The antibody Fv described here covers a largely helical patch of D-ribose pyranase from Aeromonas salmonicida. Its heavy-chain domain (VH) lies across helices bearing both basic and acidic side chains, while its light-chain domain (VL) meets the end of one helix and the loop that follows. All structures and outcomes are computed, and none has been measured in a laboratory.

Target sequence: MKRGVLLNAPLSALVAQMGHTDEITVCDAGLPIPAGPERIDLALMAGTPNLQTVLKALLTDLVVEKVIMASEIKLISPDTHQALLDQIETHSLEQGKPIAIEYCLHEEFKTRSRQSKAIVRSGEITPYANLILCAGVAF

Starting design: VH: QVQLQQSGAELVKPGASVKLSCKASGYTFTYYDIYWVKQRPGQGLEWIGEIDPQDGETNFNEKFKSKATLTVDKSSSTAYMQLSSLTSEDSAVYYCTRGYRMDYWGQGTLVTVSA VL: DIQMTQSPASLSVSVGETVTITCRASENVDGLLAWYQQKQGKSPQLLVYAASNLGDGVPSRFSGSGSGTQYSLKINSLQSEDFGSYYCQHGKGGTFTFGGGTKLEIK

Co-folded model of the target and the binder:
């Protein structure tokens, strides 16, 4: 049995393959997923797994230098927005390097997500609960 | 309206254990870790550890790893800290606080260890 | 472990003065530093996170600055409600260490 927090085989392989500036999109259940990126569908049912659970598993093994969210999350889903900021900032402490946080309009977010190495779908049902994680380096 | 309500003062004997509570309201309990901080009289602040309410995962200051046990009850939005094998060095005010920023703090629970 | 040295340990000042409190880390904390205020008999309250960001509702007379191993909290035009104790705190590496504190007293 694999040791550590992240047990999922596709996600483990994805994280191991991430180079500096490569991107992963982690999305809610409703985000349109384009052709191109690897689709990793973890959604079991509404709410399961939620976005924060998927992020916790990914972030345990990933150095992140930047996160991109849609600006609309601030107004439409403010409680989820604050919780995600706390989770990102907690990870910045654990990895020992700051994480830049950027916002763009949701339509631009969708266009940017086409460049991701993979798009990881959660069961999250909160509007605009989507992130692009930009990989950093440990050194 | 975020609130962390802590249990009342405790007077305990050396060698005993005590279990402190921290009840959260005004936000979604599973969204933020709960941190515990110690402050001895006339002294500064000392981090004890934290717990993720979603799955119960903990992270401790090495100094407190054998002293403190952290648990949560999601159904009551309550975090708990049990302190074991109490000595006079454990006499302090104990705070709970939420999240990386520690933006909301409980009112503190005074623990007095006296023979 | 990263040690935090706060200075001064105490300071007597008058209302209206400008105060600077410093915090030195034994190694680079990459701006992962916060400041807290504690009034006597009260819980700590967040002032600054990530070296320079003000917490919600914190008056603009407070500001944080610094990088690497050296950080400062500045209070412009001190008000009577500002006296109390101030603590810096780093969280780098998922461990948290507070400075020894600075007691700010009214002259």
């Amino acid at each position: 049995m694999k040791r550590g927090v992240l047990l999922n085989a596709p996600l483990s392989a994805l994280v191991a393959q991430m180079g500096h500036t490569d991107e992963i999109t982690v999305c809610d259940a409703g985000l349109p997923i384009p052709a191109g990126p690897e689709r990793i569908d973890l959604a079991l049912m509404a709410g399961t797994p939620n976005l924060q659970t998927v992020l916790k598993a990914l972030l345990t093994d990933l150095v992140v230098e930047k996160v991109i969210m849609a600006s609309e999350i601030k107004l439409i889903s403010p409680d989820t927005h604050q919780a995600l900021l706390d989770q990102i900032e907690t990870h910045s402490l654990e990895q020992g390097k700051p994480i830049a946080i950027e916002y763009c309009l949701h339509e631009e977010f969708k266009t940017r997500s086409r460049q991701s190495k993979a798009i990881v779908r959660s069961g999250e049902i909160t509007p605009y609960a989507n992130l692009i994680l930009c990989a950093g380096v440990a050194f | 309206q975020v609130q962390l309500q802590q249990s009342g003062a405790e007077l305990v004997k050396p060698g005993a254990s005590v279990k402190l509570s921290c009840k959260a309201s005004g936000y979604t309990f599973t969204y933020y870790d709960i941190y515990w901080v110690k402050q001895r009289p006339g002294q500064g602040l000392e981090w004890i550890g934290e717990i993720d309410p979603q799955d119960g995962e903990t992270n401790f200051n090495e100094k407190f790893k054998s002293k403190a046990t952290l648990t949560v009850d999601k159904s009551s939005s309550t975090a708990y800290m049990q302190l074991s094998s109490l000595t006079s060095e454990d006499s302090a005010v104990y705070y709970c606080t939420r999240g990386y920023r520690m933006d909301y703090w409980g009112q503190g629970t005074l623990v007095t260890v006296s023979a | 472990d990263i040690q935090m040295t706060q200075s001064p340990a105490s300071l007597s000042v008058s209302v209206g003065e400008t105060v600077t409190i410093t915090c030195r880390a034994s190694e680079n904390v990459d701006g992962l530093l916060a400041w807290y205020q504690q009034k006597q008999g009260k819980s700590p309250q967040l002032l600054v996170y990530a070296a320079s960001n003000l917490g919600d509702g914190v008056p603009s007379r407070f500001s944080g600055s610094g990088s690497g191993t050296q950080y400062s909290l500045k209070i412009n035009s001190l008000q009577s409600e500002d006296f109390g104790s101030y603590y810096c705190q780093h969280g780098k590496g998922g461990t948290f260490t507070f400075g020894g504190g600075t007691k700010l007293e009214i002259k």

Numbering is sequential along each chain. Each step modifies the best design so far, called the baseline, and is compared with it.

The first step, VH D52→G/R101→L, is predicted to bind much more weakly. In the baseline, VH D52 in CDR-H2 forms a salt bridge with target K56, and VH R101 in CDR-H3 forms one with target E89. Neither replacement is charged, and the variant has no reliable placement on the target. Lost charge pairing is a plausible cause, though either substitution could be responsible.

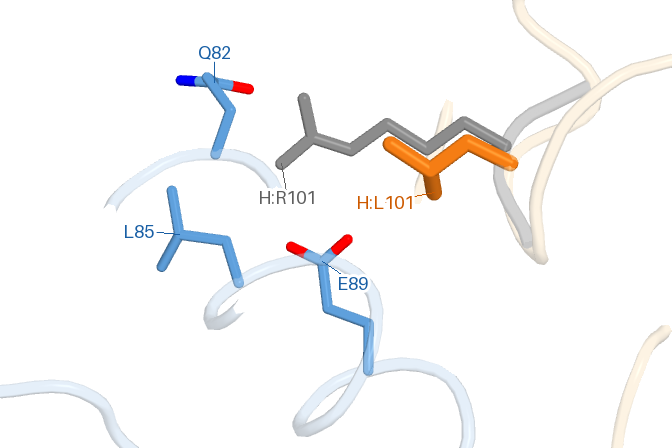
VH R101→L overlaid on the baseline pose near target Q82, L85 and E89, with the old side chain gray, the new one orange and target residues blue. Throughout, dashed lines are the polar contacts of just the one model drawn; the text counts only contacts that most of the models share.

VL G91→R/K92→L, in CDR-L3, is expected to hurt severely. VL G91 grazes target L93 and VL K92 rests against target G96, but the variant's position is too uncertain to assign new contacts. A long arginine may not fit where glycine sits so close to the target. The baseline stands.

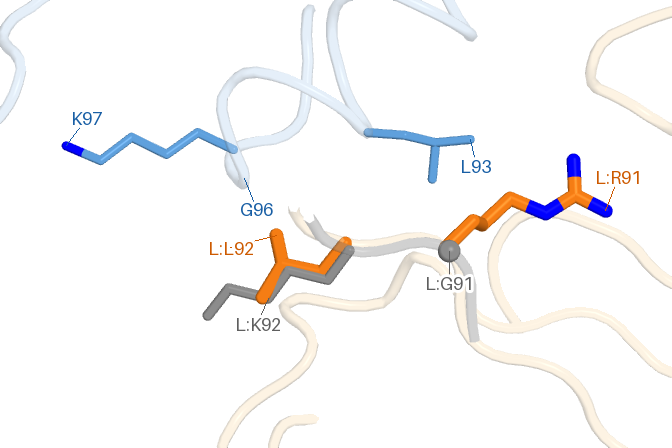
VL G91→R/K92→L overlaid on the baseline pose, with target L93, G96 and K97.

With VH Y32→D/Y100→F, the design underperforms badly in silico. VH Y32 in CDR-H1 packs against target D86, while VH Y100 in CDR-H3 hydrogen-bonds to D86 through its backbone and lies against target E89, T90 and L93. No dependable complex emerges. Phenylalanine removes only a hydroxyl, whereas aspartate brings negative charge toward D86, so repulsion is a reasonable but unproven explanation.

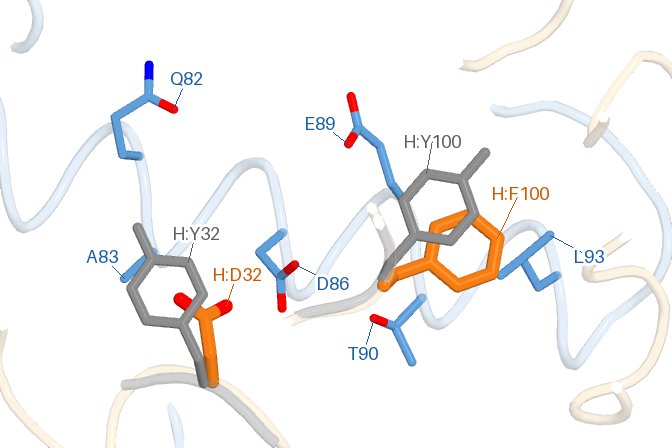
VH Y32→D/Y100→F overlaid on the baseline pose, with target A83, D86, E89, T90 and L93.

The next step, VH Q54→L/VL L32→M, is computed to be favorable. VH Q54 in CDR-H2 gives up a hydrogen bond to target T53, and the leucine only brushes target Q52, T53 and K56. In CDR-L1, VL M32 keeps the contacts with target L93 and G96 and also reaches K97, suggesting that a flexible, unbranched chain follows this loop well. The gain comes despite the loss of VH Y100 packing on target T90 and of the salt bridge from VH R101 to target E89. Both substitutions enter the baseline.

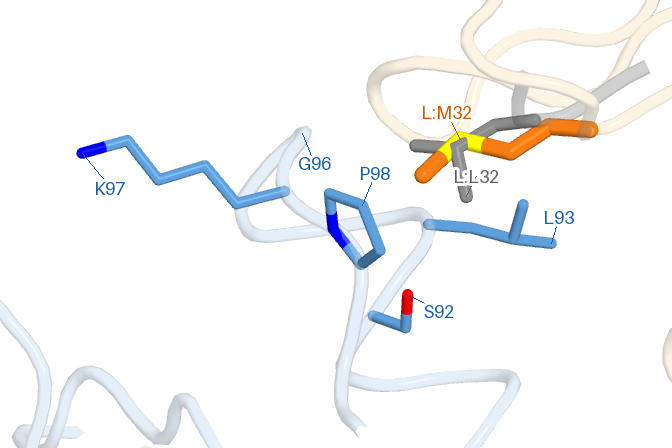
VL L32→M beside target L93, G96, K97 and P98.

VH D55→Q/VL G91→N is computed to be strongly unfavorable. Glutamine cannot reproduce the salt bridge from VH D55 to target K56, and asparagine adds bulk where VL G91 skims target L93. Either change could explain why the prediction finds no convincing binding mode.

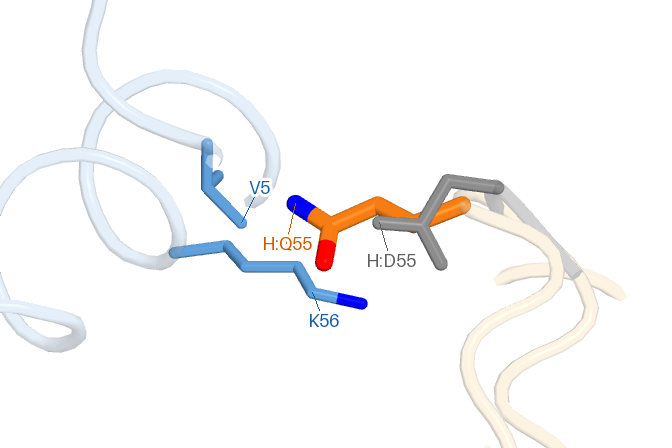
VH D55→Q overlaid on the baseline pose, with target V5 and K56.

The pair VH Y32→T/VL D30→N is predicted to bind more weakly. The short threonine hardly reaches target D86, on which the tyrosine packs. VL N30 in CDR-L1 turns a glancing contact with target G96 into a hydrogen bond to its backbone, and target E89 gains a hydrogen bond from VH Y100 and a salt bridge from VH R101. These polar additions apparently fail to offset the lost aromatic packing, and the baseline is retained.

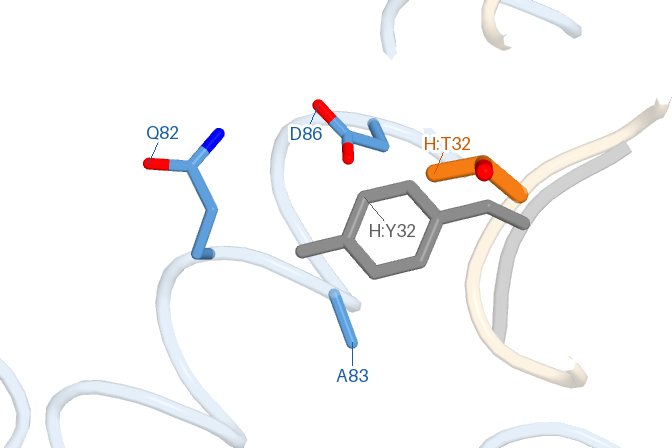
VH Y32→T near target Q82, A83 and D86.

A large drop in predicted binding follows VH Y100→E/VL F96→I. Both original rings contact target L93, and VH Y100 also packs against target D86 and E89. The variant cannot be placed with confidence. Glutamate would probably be repelled by those acids, and isoleucine in CDR-L3 may cover the target leucine less well than phenylalanine.

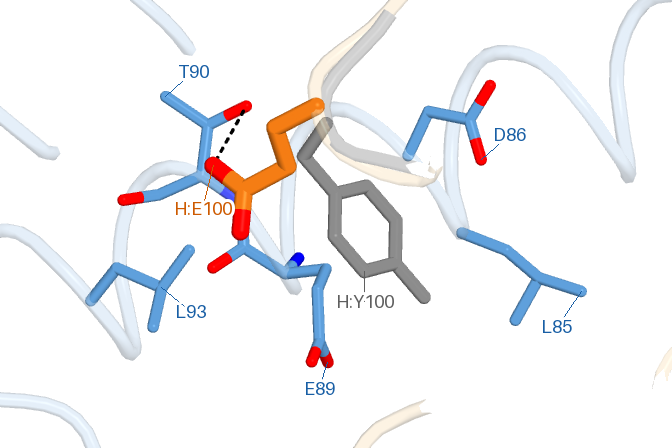
VH Y100→E among target D86, E89, T90 and L93.

VH L54→G/Y100→R also underperforms by a wide margin in silico. Glycine removes the light touch of VH L54 around target T53 and may loosen CDR-H2. Arginine might seem to complement target D86 and E89, which flank VH Y100, yet no trustworthy pose results. The contacts do not show which substitution is responsible.

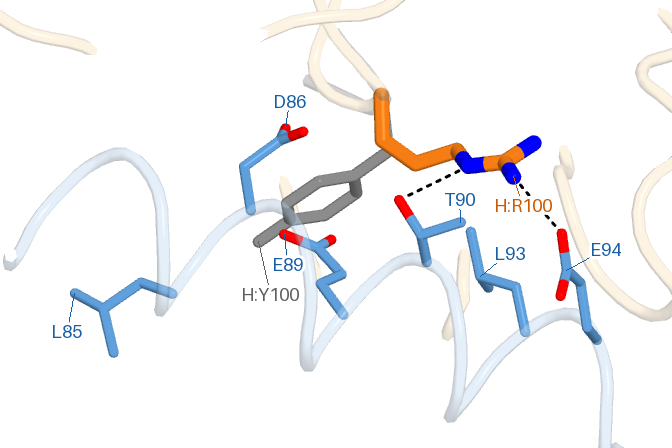
VH Y100→R near target D86, E89, L93 and E94.

With VH Y100→N/VL G93→L, the design is predicted to bind much more tightly. VH N100 preserves the tyrosine's backbone hydrogen bond to target D86 and its packing against target E89 and L93, and adds hydrogen bonds to the side chain and backbone of D86. A compact, neutral amide seems well matched to this acidic helix face. VL L93 in CDR-L3 keeps the backbone-to-backbone hydrogen bond with target L93 and adds packing on target G96, while VH R101 regains its salt bridge to target E89. The pair shares the credit and joins the baseline.

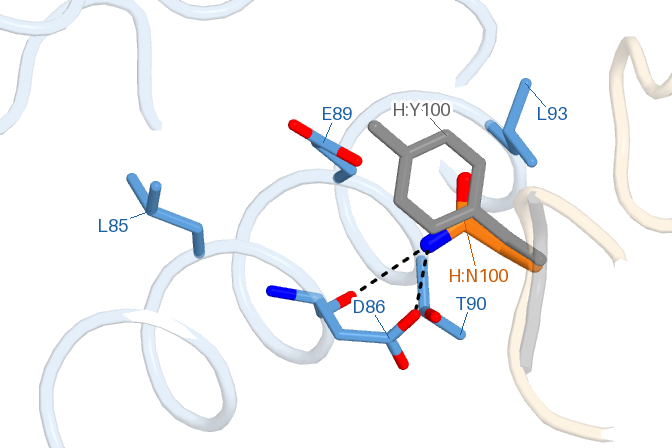
VH Y100→N against target D86, E89, T90 and L93.

VH Y31→F/VL M32→Y is expected to hurt considerably. In CDR-H1, VH F31 still lies against target A83 but loses the tyrosine's packing and backbone hydrogen bond with target Q52. VL Y32 stays on target L93 and hydrogen-bonds to target S92 and the K97 backbone, but gives up the methionine's packing along G96, K97 and P98. VH L54, VH N100 and VL K92 also lose packing, which suggests that the interface as a whole sits less snugly.

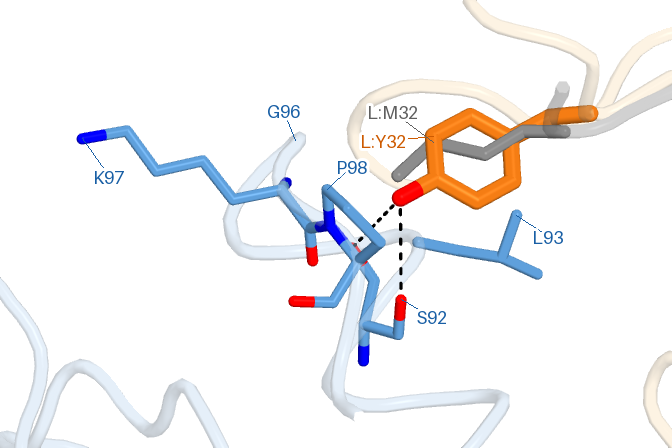
VL M32→Y with target S92, L93, G96, K97 and P98.

The combination VH Y31→W/N100→Y is computed to be highly unfavorable. VH W31 packs against target Q52 and A83 but lacks the backbone hydrogen bond to Q52, and VH L54 loses its packing on target T53. The restored VH Y100 contacts target E89 and L93 without any of the asparagine's hydrogen bonds to D86. This fits an important role for the amide, although the bulky tryptophan may contribute.

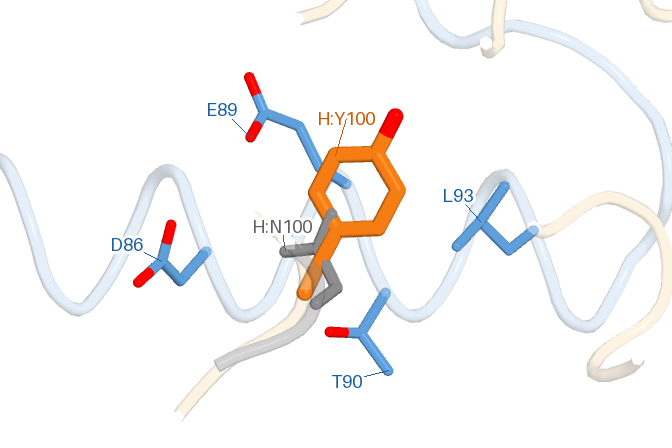
VH N100→Y facing target D86, E89, T90 and L93.

VL L93→G/F96→Y outperforms the baseline in silico. Returning VL position 93 to glycine sacrifices packing on target G96 but preserves the backbone hydrogen bond to target L93, so the leucine side chain appears dispensable. VL Y96 packs against target L93 as phenylalanine does, and VH N100 gains a hydrogen bond to target T90. The substituted residues make no new contacts that would explain the improvement. Both are carried forward.

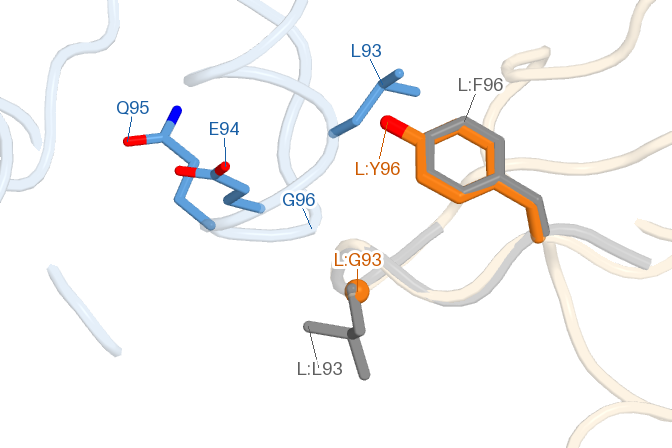
VL L93→G/F96→Y beside target L93, E94, Q95 and G96.

For VH N100→Y/VL M32→K, predicted binding is far weaker. The Fv shifts to a different pose, in which VH Y100 only grazes target Q82 and the hydrogen bonds to target D86 and T90 are gone. VL K32 finds no stable partner, whereas methionine spans target L93 and G96 to P98. A positive charge near target K97 may be unwelcome, but both sites change at once.

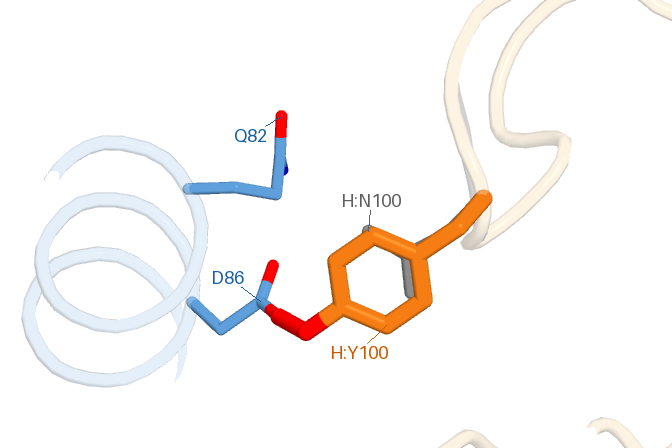
VH N100→Y near target Q82 and D86, with the previous binder overlaid on the new pose.

VL G93→I/Y96→V is expected to hurt greatly. In the baseline both positions engage target L93, one by a backbone hydrogen bond and the other with its ring, but the variant yields no credible complex. Valine may be too short to replace the ring. Leucine is accommodated at VL position 93, so any fault in isoleucine more likely lies in its β-branching than in its size.

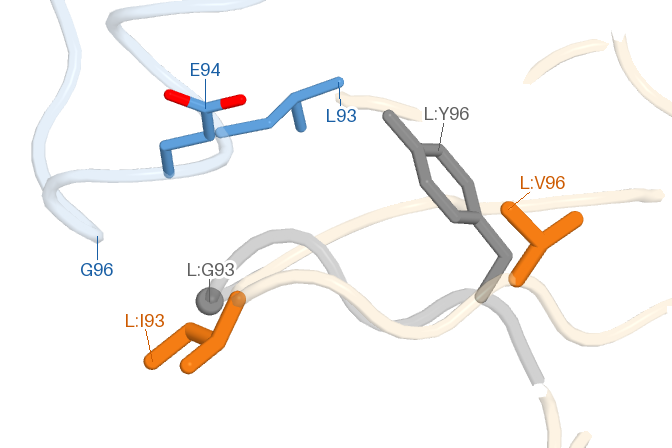
VL G93→I/Y96→V near target L93, E94 and G96.

VH D55→S/G99→A is predicted to bind much more weakly, and its position on the target is unresolved. Serine forfeits the salt bridge from VH D55 to target K56, as glutamine does. Alanine adds a methyl group where VH G99 just touches target D86, and may crowd the helix or restrict CDR-H3. The baseline is unchanged.

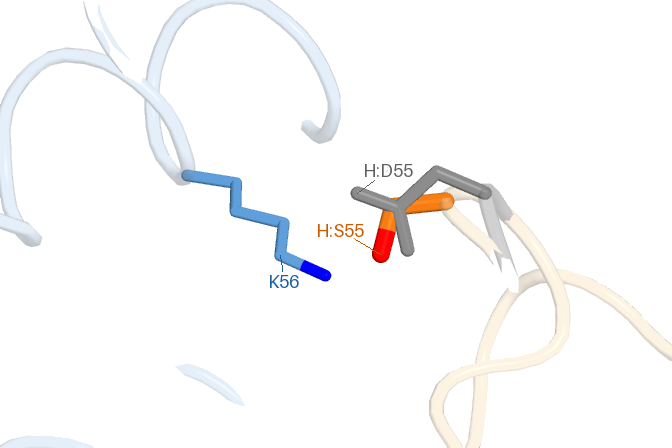
VH D55→S overlaid on the baseline pose, with target K56.

The best design overall carries VH Q54→L/Y100→N and VL L32→M/F96→Y. It far outperforms the starting design in silico, and its interface is predicted with confidence.

Final design: VH: QVQLQQSGAELVKPGASVKLSCKASGYTFTYYDIYWVKQRPGQGLEWIGEIDPLDGETNFNEKFKSKATLTVDKSSSTAYMQLSSLTSEDSAVYYCTRGNRMDYWGQGTLVTVSA VL: DIQMTQSPASLSVSVGETVTITCRASENVDGMLAWYQQKQGKSPQLLVYAASNLGDGVPSRFSGSGSGTQYSLKINSLQSEDFGSYYCQHGKGGTYTFGGGTKLEIK

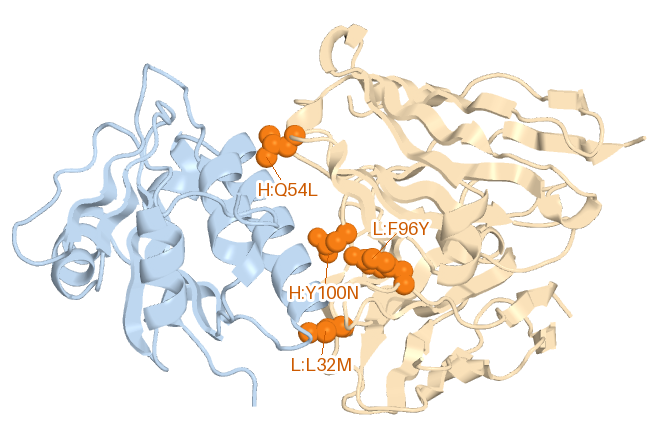
The whole final complex, with the target pale blue, the binder pale orange and side chains that differ from the start as orange spheres.

Because every step pairs substitutions, preferences at single positions remain inferences. The predictions favor acidic side chains at VH 52, 55 and 57 around target K56, with VH L54 against target T53. Along the neighboring helix they favor tyrosines at VH 31 and 32 over target Q52, A83 and D86, and a small neutral amide at VH 100 that hydrogen-bonds to target D86 and T90. VH R101 supplies a positive partner for target E89, although that salt bridge comes and goes without tracking the outcome.

Target L93 is the hydrophobic center of the site. The favored arrangement meets it with an aromatic ring at VL 96, backbone hydrogen bonds from VL 93 and 94, and a flexible methionine at VL 32 that continues along target G96 to P98. The predictions disfavor designs that neutralize the acids facing target K56, put acids near target D86 or arginine at VH 100, shrink the rings at VH 32 or VL 96, place tyrosine or lysine at VL 32, or enlarge the glycines at VL 91 and VH 99. Extra hydrogen bonds are not by themselves expected to help when packing is lost alongside them.